# Shaping a nanobody against YgiN

The target is the quinol monooxygenase YgiN from Stackebrandtia, possibly a single domain of it: MIIVHAEVRLLPEHRDAGLRLLRELAERTRSGDRGCLEYRYHVDVDDPLRLVCVEVWTDEAALREHLAAPHMNDPRSRFSEYTDGSEQVRVYRAEPVRPEAITG

The starting design is a nanobody: EVQLVESGGGLVQPGGSLRLSCVGSGRGFFTWTMGWYRQAPGQEPEFLARISMYGGTNYADSVKGRFTISRDLAKSTVYLQMDYLKPEDTAVYYCNAYSESTGDEAWGQGTQVTVSS

In silico complex, binder last:
């Protein structure tokens, strides 16, 4: 499975509009994108403008399809106007483990 | 490993336009942050532009409004559209790829851009 941490920072004057757009994007992704196991935005407790999307995908193909999907490439989107451009994305290949396998 | 091949360099007149291409390959390449740098003789390399996996872009102030980075995920290609070129833009242009997850980095071999009348 593939884990993604996508960090963005919203501009203060656009925080509400940015949050609405990201909520809609996440709902669309969870309901419609093949192989989406998780897609959820979290707000940094120390910076209410900084968000990380925690994503879990079944495989690389699912993530690639997500990146190519129409809702991720909407020319009418105003999202770039809502951020400061400091986007950072980290991608990991991972397997779930049972907690008892770690602790003994 | 990620491998990068630039193309599209050449000779162009001042005020002209040029489009550079960078074809990438390798496992997981489409997840890396891609960028462009340039180096003129006797100078330090200069960052120009970058684009993340989700399409967020950043530009150096020296090229904002004239250069545009973009990519085509299906072709594994990143582009640098350069407009209103000046003699000062003459340099070797390098494609760069960077994984924020691992710190791994890859560079192309470079492509020459020469702006002269």
């Amino acid at each position: 499975m593939i884990i993604v941490h996508a960090e963005v920072r919203l501009l203060p004057e656009h925080r509400d509009a940015g949050l609405r757009l990201l909520r809609e994007l996440a709902e669309r992704t969870r309901s419609g994108d093949r192989g989406c196991l998780e897609y959820r935005y979290h707000v940094d407790v120390d910076d209410p403008l900084r968000l990380v999307c925690v994503e879990v995908w079944t495989d690389e193909a699912a993530l690639r399809e997500h990146l190519a999907a129409p809702h991720m490439n909407d020319p009418r989107s105003r999202f770039s106007e809502y951020t400061d451009g400091s986007e950072q994305v980290r991608v990991y290949r991972a397997e779930p483990v049972r907690p008892e396998a770690i602790t003994g | 490993e990620v491998q990068l091949v630039e193309s599209g360099g050449g000779l162009v007149q001042p005020g002209g336009s040029l489009r550079l291409s960078c074809v990438g390959s390798g496992r997981g390449f489409f997840t890396w942050t891609m960028g462009w740098y340039r180096q003129a003789p006797g100078q330090e390399p200069e960052f120009l532009a970058r684009i993340s996996m989700y399409g967020g872009t950043n530009y150096a102030d020296s090229v904002k409004g004239r250069f545009t980075i973009s990519r085509d995920l299906a072709k594994s290609t990143v582009y640098l559209q350069m407009d209103y070129l000046k003699p000062e833009d003459t340099a070797v242009y390098y494609c760069n790829a960077y994984s924020e997850s691992t710190g791994d980095e890859a560079w192309g071999q470079g492509t020459q851009v020469t702006v002269s009348s």

Numbering runs sequentially along each chain, with no antibody scheme. Every structure and outcome here is computed, and no binding has been measured.

The nanobody sits where the target's helices meet its strands. Phe30 in CDR1 and framework Leu73 rest on the helix carrying target Leu67. In CDR2, Met53 spans that helix and the strand bearing target Val89, while Tyr54 reaches into a pocket by target Glu55. CDR3 runs alongside the same strand.

## Step 1

Phe30 goes to Trp, Ser52 to Asn, Met53 to Val and Gly56 to Arg. Phe30 touches target Leu63, Arg64 and Leu67; Met53 touches target Leu63, Leu67, Val89 and Val91; Ser52 and the Gly56 backbone hydrogen-bond to target Glu87. Introduced together, these are a neutral change for predicted binding. Trp30 adds target Glu60 and Arg56 forms a salt bridge with target Glu87, but Val53 keeps only target Val89, so gains may offset losses.

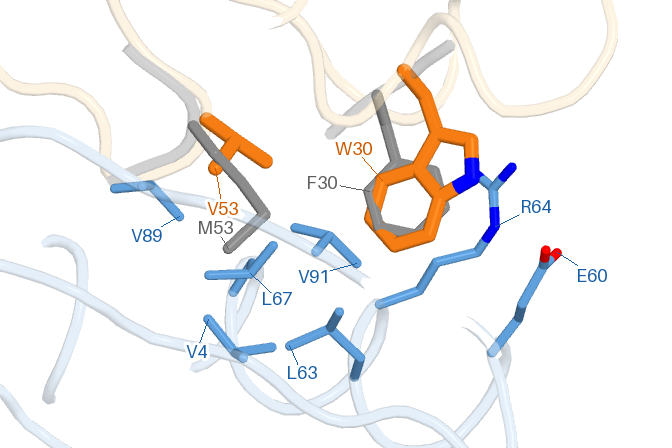
Phe30 to Trp and Met53 to Val near target Leu63, Leu67 and Val89, with old side chains gray, new ones orange and target residues blue. Dashes in these pictures mark polar contacts in a single prediction; the discussion ignores those that don't recur across predictions.

## Step 2

Arg27 goes to Gln, Phe30 to Asp, Tyr54 to Phe and Gly56 to Pro. Arg27 only grazes the target, whereas Tyr54 hydrogen-bonds to target Glu55 and His66. Once these are introduced, the predicted interaction weakens sharply. No reliable pose emerges; a charge against the helix's leucines and a proline constraining CDR2 are both plausible causes.

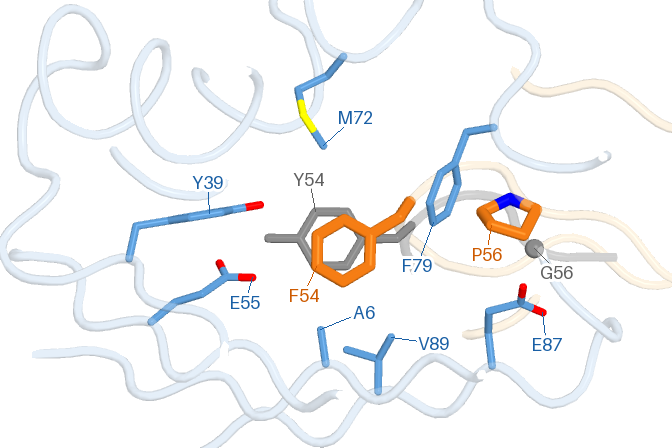
Tyr54 to Phe and Gly56 to Pro, with target Glu55, Met72 and Glu87.

## Step 3

Met53, between helix and strand, goes to Tyr, and Gly55, which brushes target Glu87, to Asp. Owing to this pair, the modelled complex weakens greatly. Its placement is uncertain, but the ring may fit poorly, or Asp55 may repel the target's glutamate.

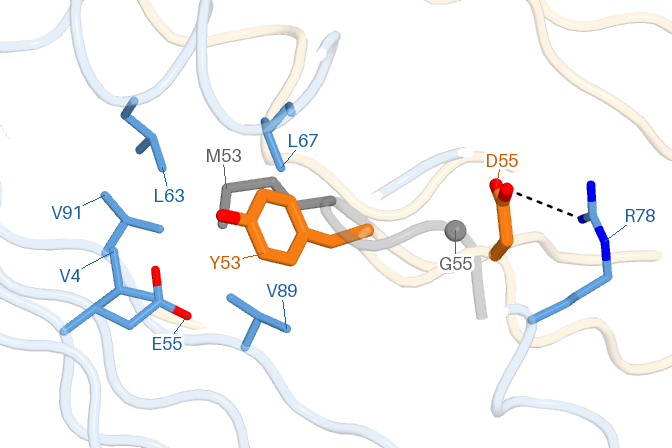
Met53 to Tyr and Gly55 to Asp, with target Leu63, Leu67 and Val89.

## Step 4

Glu100, lying against target Gln88, goes to Gln. Carrying it, the binder is predicted to roughly match the running best, still the starting design. Gln100 hydrogen-bonds to the backbone of target Val89, apparently for little gain.

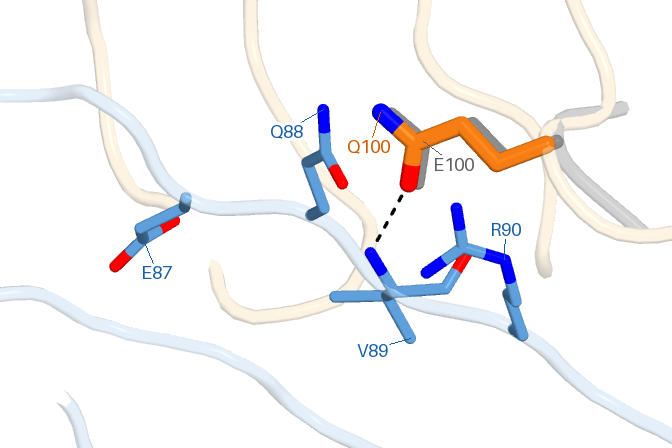
Glu100 to Gln beside target Gln88 and Val89.

## Step 5

Phe30 goes to Lys and Met53 to Leu; both originally touch target Leu63 and Leu67. Together they are a large setback for predicted binding. Lys30 finds no stable partner, Leu53 keeps only target Leu67 and Val89, and Tyr54 loses target His66. Weakened hydrophobic packing on the helix is the likely cause.

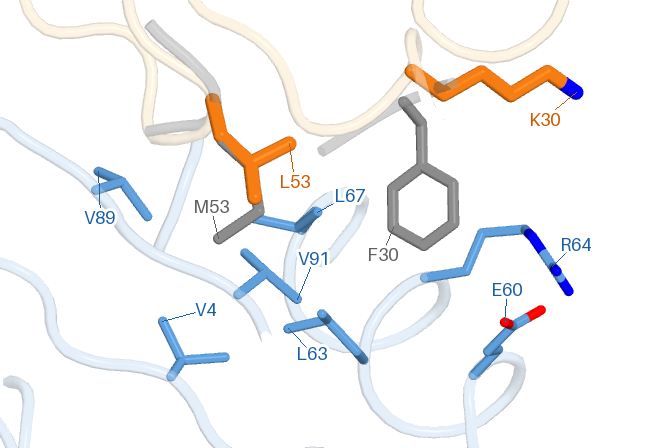
Phe30 to Lys and Met53 to Leu, with target Leu63, Arg64 and Leu67.

## Step 6

Ser52 goes to Ala and Tyr54 to Gly, removing the hydroxyl at target Glu87 and the ring among target Ala6, Leu67 and Met72. Once both are introduced, the predicted interaction persists essentially unaltered. Gly54 hardly reaches the target, but binder Arg50 now hydrogen-bonds to the target Gly85 backbone, and binder Thr57 to target Ser80. Perhaps the loop resettles enough to compensate.

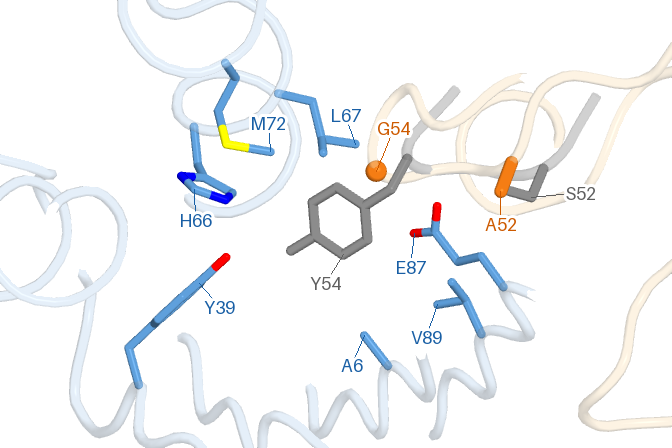
Tyr54 to Gly and Ser52 to Ala, with target His66, Met72 and Glu87.

## Step 7

Phe30 on the helix goes to Leu, Thr31 to Ser, Tyr54 in the pocket to Phe, and Asn58 to Ser. Thr31 touches target Val91, and Asn58 skims target Gly85. Owing to these mutations, the modelled complex weakens severely. There is no dependable pose, though smaller CDR1 side chains could cover less hydrophobic surface.

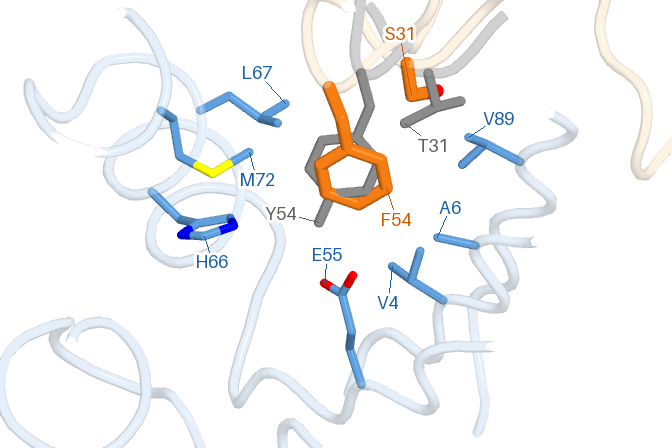
Tyr54 to Phe and Thr31 to Ser, with target Glu55, His66 and Val89.

## Step 8

Met53, among the target's leucines and valines, goes to Arg, and Tyr54, bonded to target Glu55, to Phe. Carrying both, the binder has a far weaker predicted interaction than the running best. It cannot be placed confidently. Arg53 may bury a charge, and Phe54 may leave the target's acid covered without a partner.

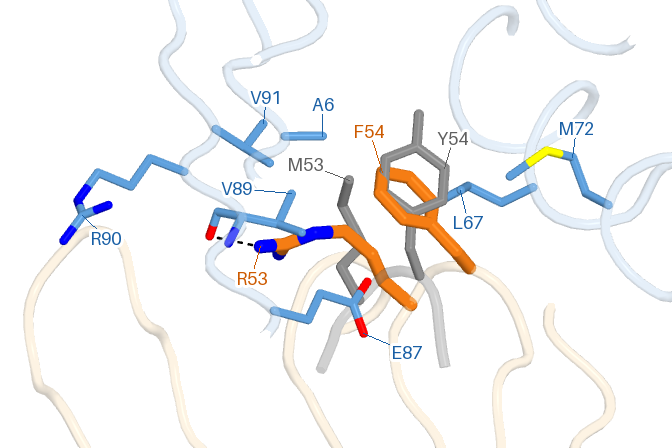
Met53 to Arg and Tyr54 to Phe, with target Leu67, Val89 and Val91.

## Step 9

Ser52, hydrogen-bonded to target Glu87, goes to Asn. Introduced alone, this is neutral for predicted binding. Both position 52 and Gly56 lose their bonds to target Glu87, while Asn52 meets target Val89, which may compensate.

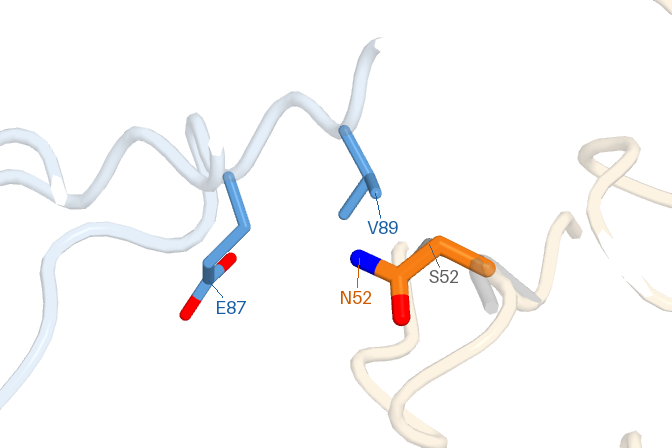
Ser52 to Asn beside target Glu87 and Val89.

## Step 10

Phe30 goes to Tyr, Met53 to Phe, Tyr54 to Trp and Thr57 to Pro. The first three share target Leu67, while Thr57 grazes target Gly85. Once these are introduced, the predicted interaction weakens drastically. With no trustworthy pose, crowding and a distorted loop remain guesses.

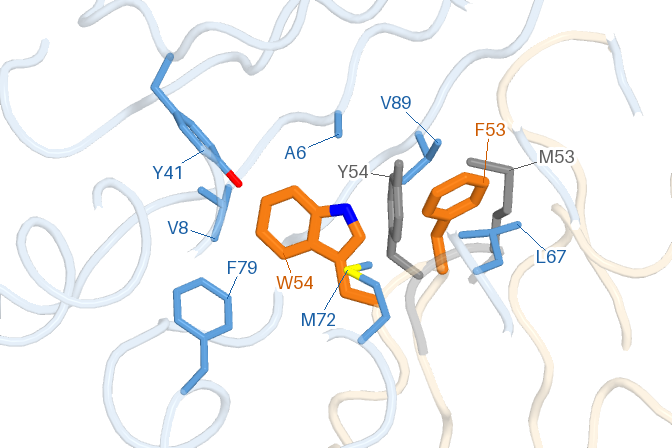
Tyr54 to Trp and Met53 to Phe, with target Ala6, Leu67 and Met72.

## Step 11

Tyr54, bonded to target Glu55 and His66, goes to Lys, as does Asn58, at the fringe by target Gly85. Owing to the pair, the modelled complex strengthens, and this becomes the running best. Lys54 runs past target Ala6, Met72 and Val89, hydrogen-bonds to target Tyr39 and forms a salt bridge with target Glu55. Lys58 settles against target Gly85, and the Arg50 and Thr57 bonds of step 6 reappear. Lysine's greasy stem and charged tip seem suited to the pocket, although either mutation could contribute.

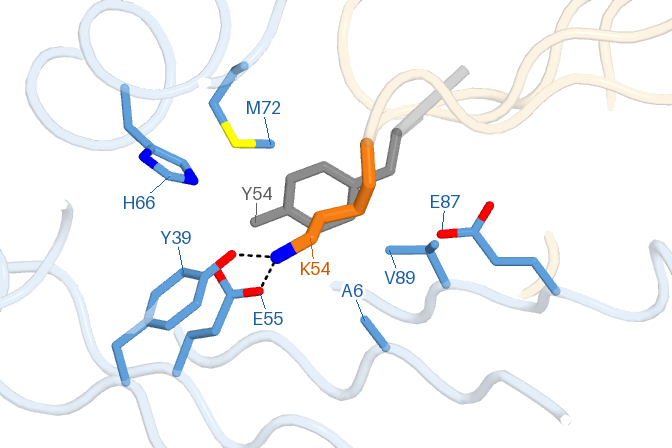
Tyr54 to Lys among target Tyr39, Glu55 and Met72.

## Step 12

Glu100, still against target Gln88, goes to Leu. Carrying it, the binder about matches the running best in predicted strength. Leu100 adds target Arg90 while Lys54 loses target Val89, suggesting an even trade.

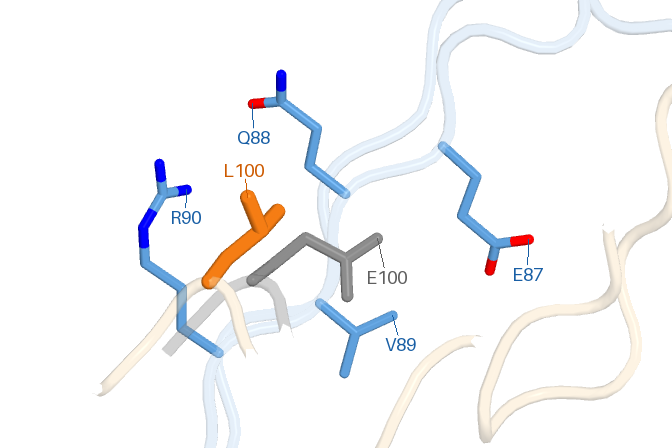
Glu100 to Leu beside target Gln88 and Arg90.

## Step 13

Ser52, bonded to target Glu87, goes to Thr. This is an improvement for predicted binding and is carried forward. The hydrogen bond survives, binder Phe30 gains target Glu60, and binder Glu100 gains target Val89. The added methyl may steady the loop while preserving the hydroxyl, something neither Ala nor Asn offers.

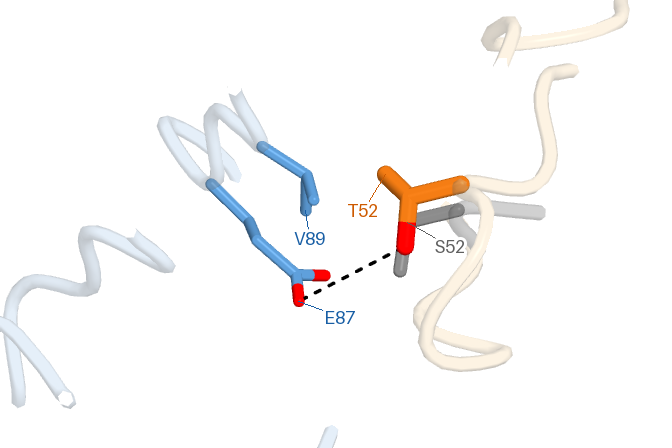
Ser52 to Thr beside target Glu87 and Val89.

## Step 14

Glu100, now touching target Gln88 and Val89, goes to Gln. Once it is introduced, the predicted interaction stays much the same. The bond to the target Val89 backbone returns, again apparently worth little alone.

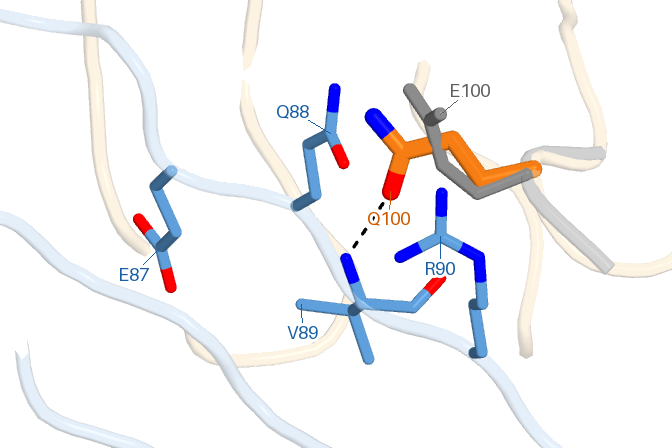
Glu100 to Gln along target Gln88, Val89 and Arg90.

## Step 15

Lys54, whose tip now engages target Tyr39, Glu55 and His66, goes to Met. Owing to this mutation, the modelled complex weakens. Met54 touches target Ala6, Phe79 and Val89 but makes none of those polar bonds. Since the two side chains are similar in shape, the charged tip probably matters.

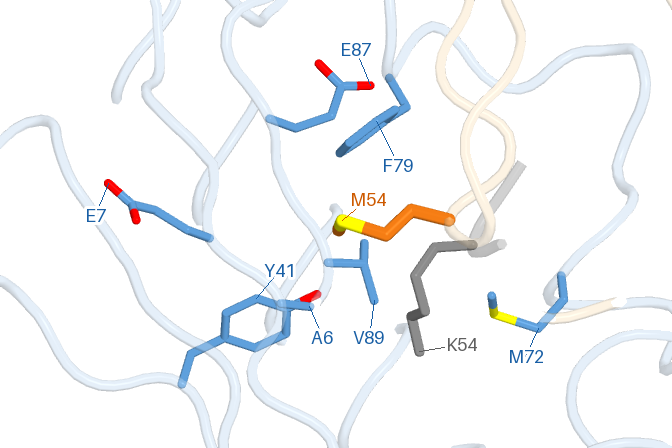
Lys54 to Met among target Ala6, Phe79 and Val89.

## Step 16

Phe30 goes to Tyr, Thr31 to Ser, Arg50 to Ser and Met53 to Asp. Arg50 bonds to the target Gly85 backbone, and the others cover the patch around target Leu63 and Val91. Carrying these, the binder is predicted to interact far more weakly than the running best. No convincing pose results; an acid among the target's leucines and valines is a likely liability.

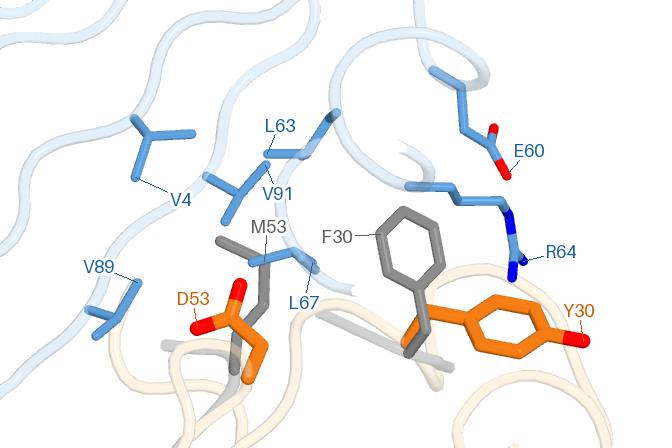
Met53 to Asp and Phe30 to Tyr, laid onto the earlier design's pose, with target Leu63, Leu67 and Val91.

## Step 17

Met34 goes to Val, Tyr98 to Arg, Glu100 to Gln and Ser101 to Ala. The first two make no lasting target contact, Glu100 lies along the strand, and Ser101 hydrogen-bonds to the target Val91 backbone. Together they improve predicted binding, giving a new running best. Ala101 trades its bond for packing on target Arg90 and Tyr92, Gln100 bonds to the target Val89 backbone, and Thr52 also reaches that valine. Val34 and Arg98 stay out of contact but could act indirectly. Gln100 alone was neutral, so the gain probably needs at least one of the others.

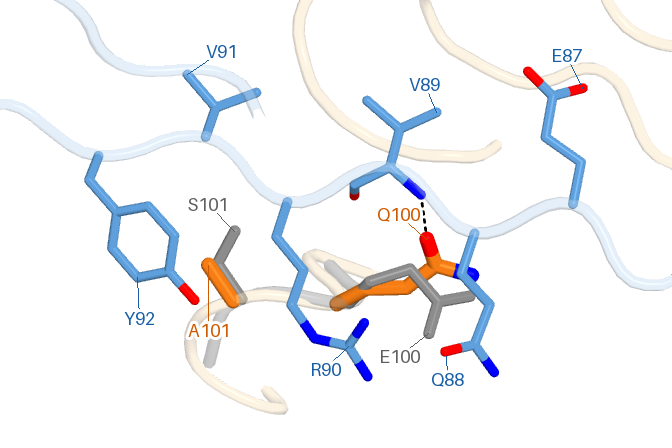
Glu100 to Gln and Ser101 to Ala along target Val89, Arg90 and Tyr92.

## Step 18

Arg27, close to the like charge of target Arg93, goes to Glu, and Thr31, on target Val91, to Ile. Arg50 goes to Val and Gln100 to Tyr; both originally bond to target backbone. Once these are introduced, the predicted interaction is about unchanged. Glu27 forms a salt bridge with target Arg64, Ile31 keeps target Val91 and Tyr100 adds target Arg90, perhaps balancing the lost backbone bonds.

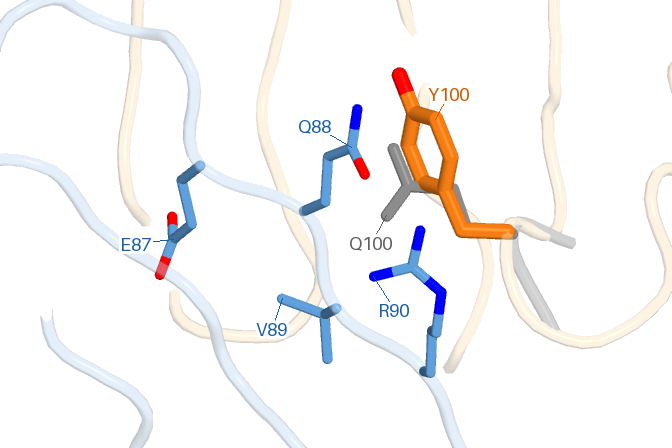
Gln100 to Tyr beside target Gln88 and Arg90.

## What this target wants

The overall best is the step 17 design, predicted to bind far better than the start, with a confidently modelled interface: EVQLVESGGGLVQPGGSLRLSCVGSGRGFFTWTVGWYRQAPGQEPEFLARITMKGGTKYADSVKGRFTISRDLAKSTVYLQMDYLKPEDTAVYYCNARSQATGDEAWGQGTQVTVSS

It carries Met34 to Val, Ser52 to Thr, Tyr54 to Lys, Asn58 to Lys, Tyr98 to Arg, Glu100 to Gln and Ser101 to Ala.

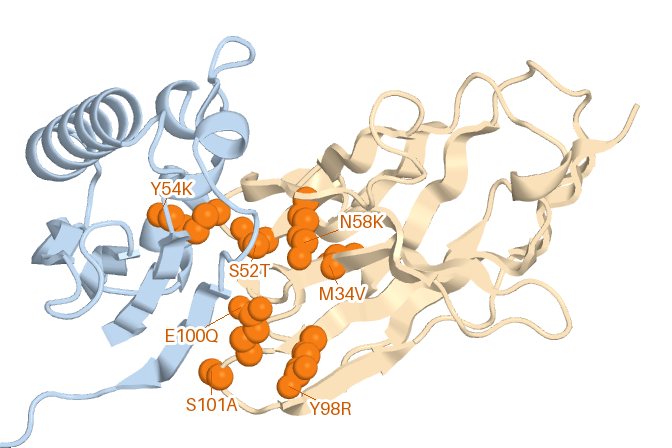
The final complex, with the target pale blue, the binder pale orange and side chains that differ from the start as orange spheres.

The predictions favor hydrophobic cover for target Leu63, Leu67, Val89 and Val91, supplied by Phe30 and flexible Met53. They favor lysine at binder position 54, reaching target Glu55, and threonine at 52, beside target Glu87. Binder Arg50, Thr57 and Lys58 line the edge by target Ser80 and Gly85, while position 100 tolerates varied side chains.

Charges at binder position 30 or 53, rings at 53, Phe or Trp at 54, and prolines in CDR2 look best avoided, though each was tried only alongside other mutations. The cleanest warning comes from Met54: this pocket is predicted to prefer a long side chain that ends in a positive charge.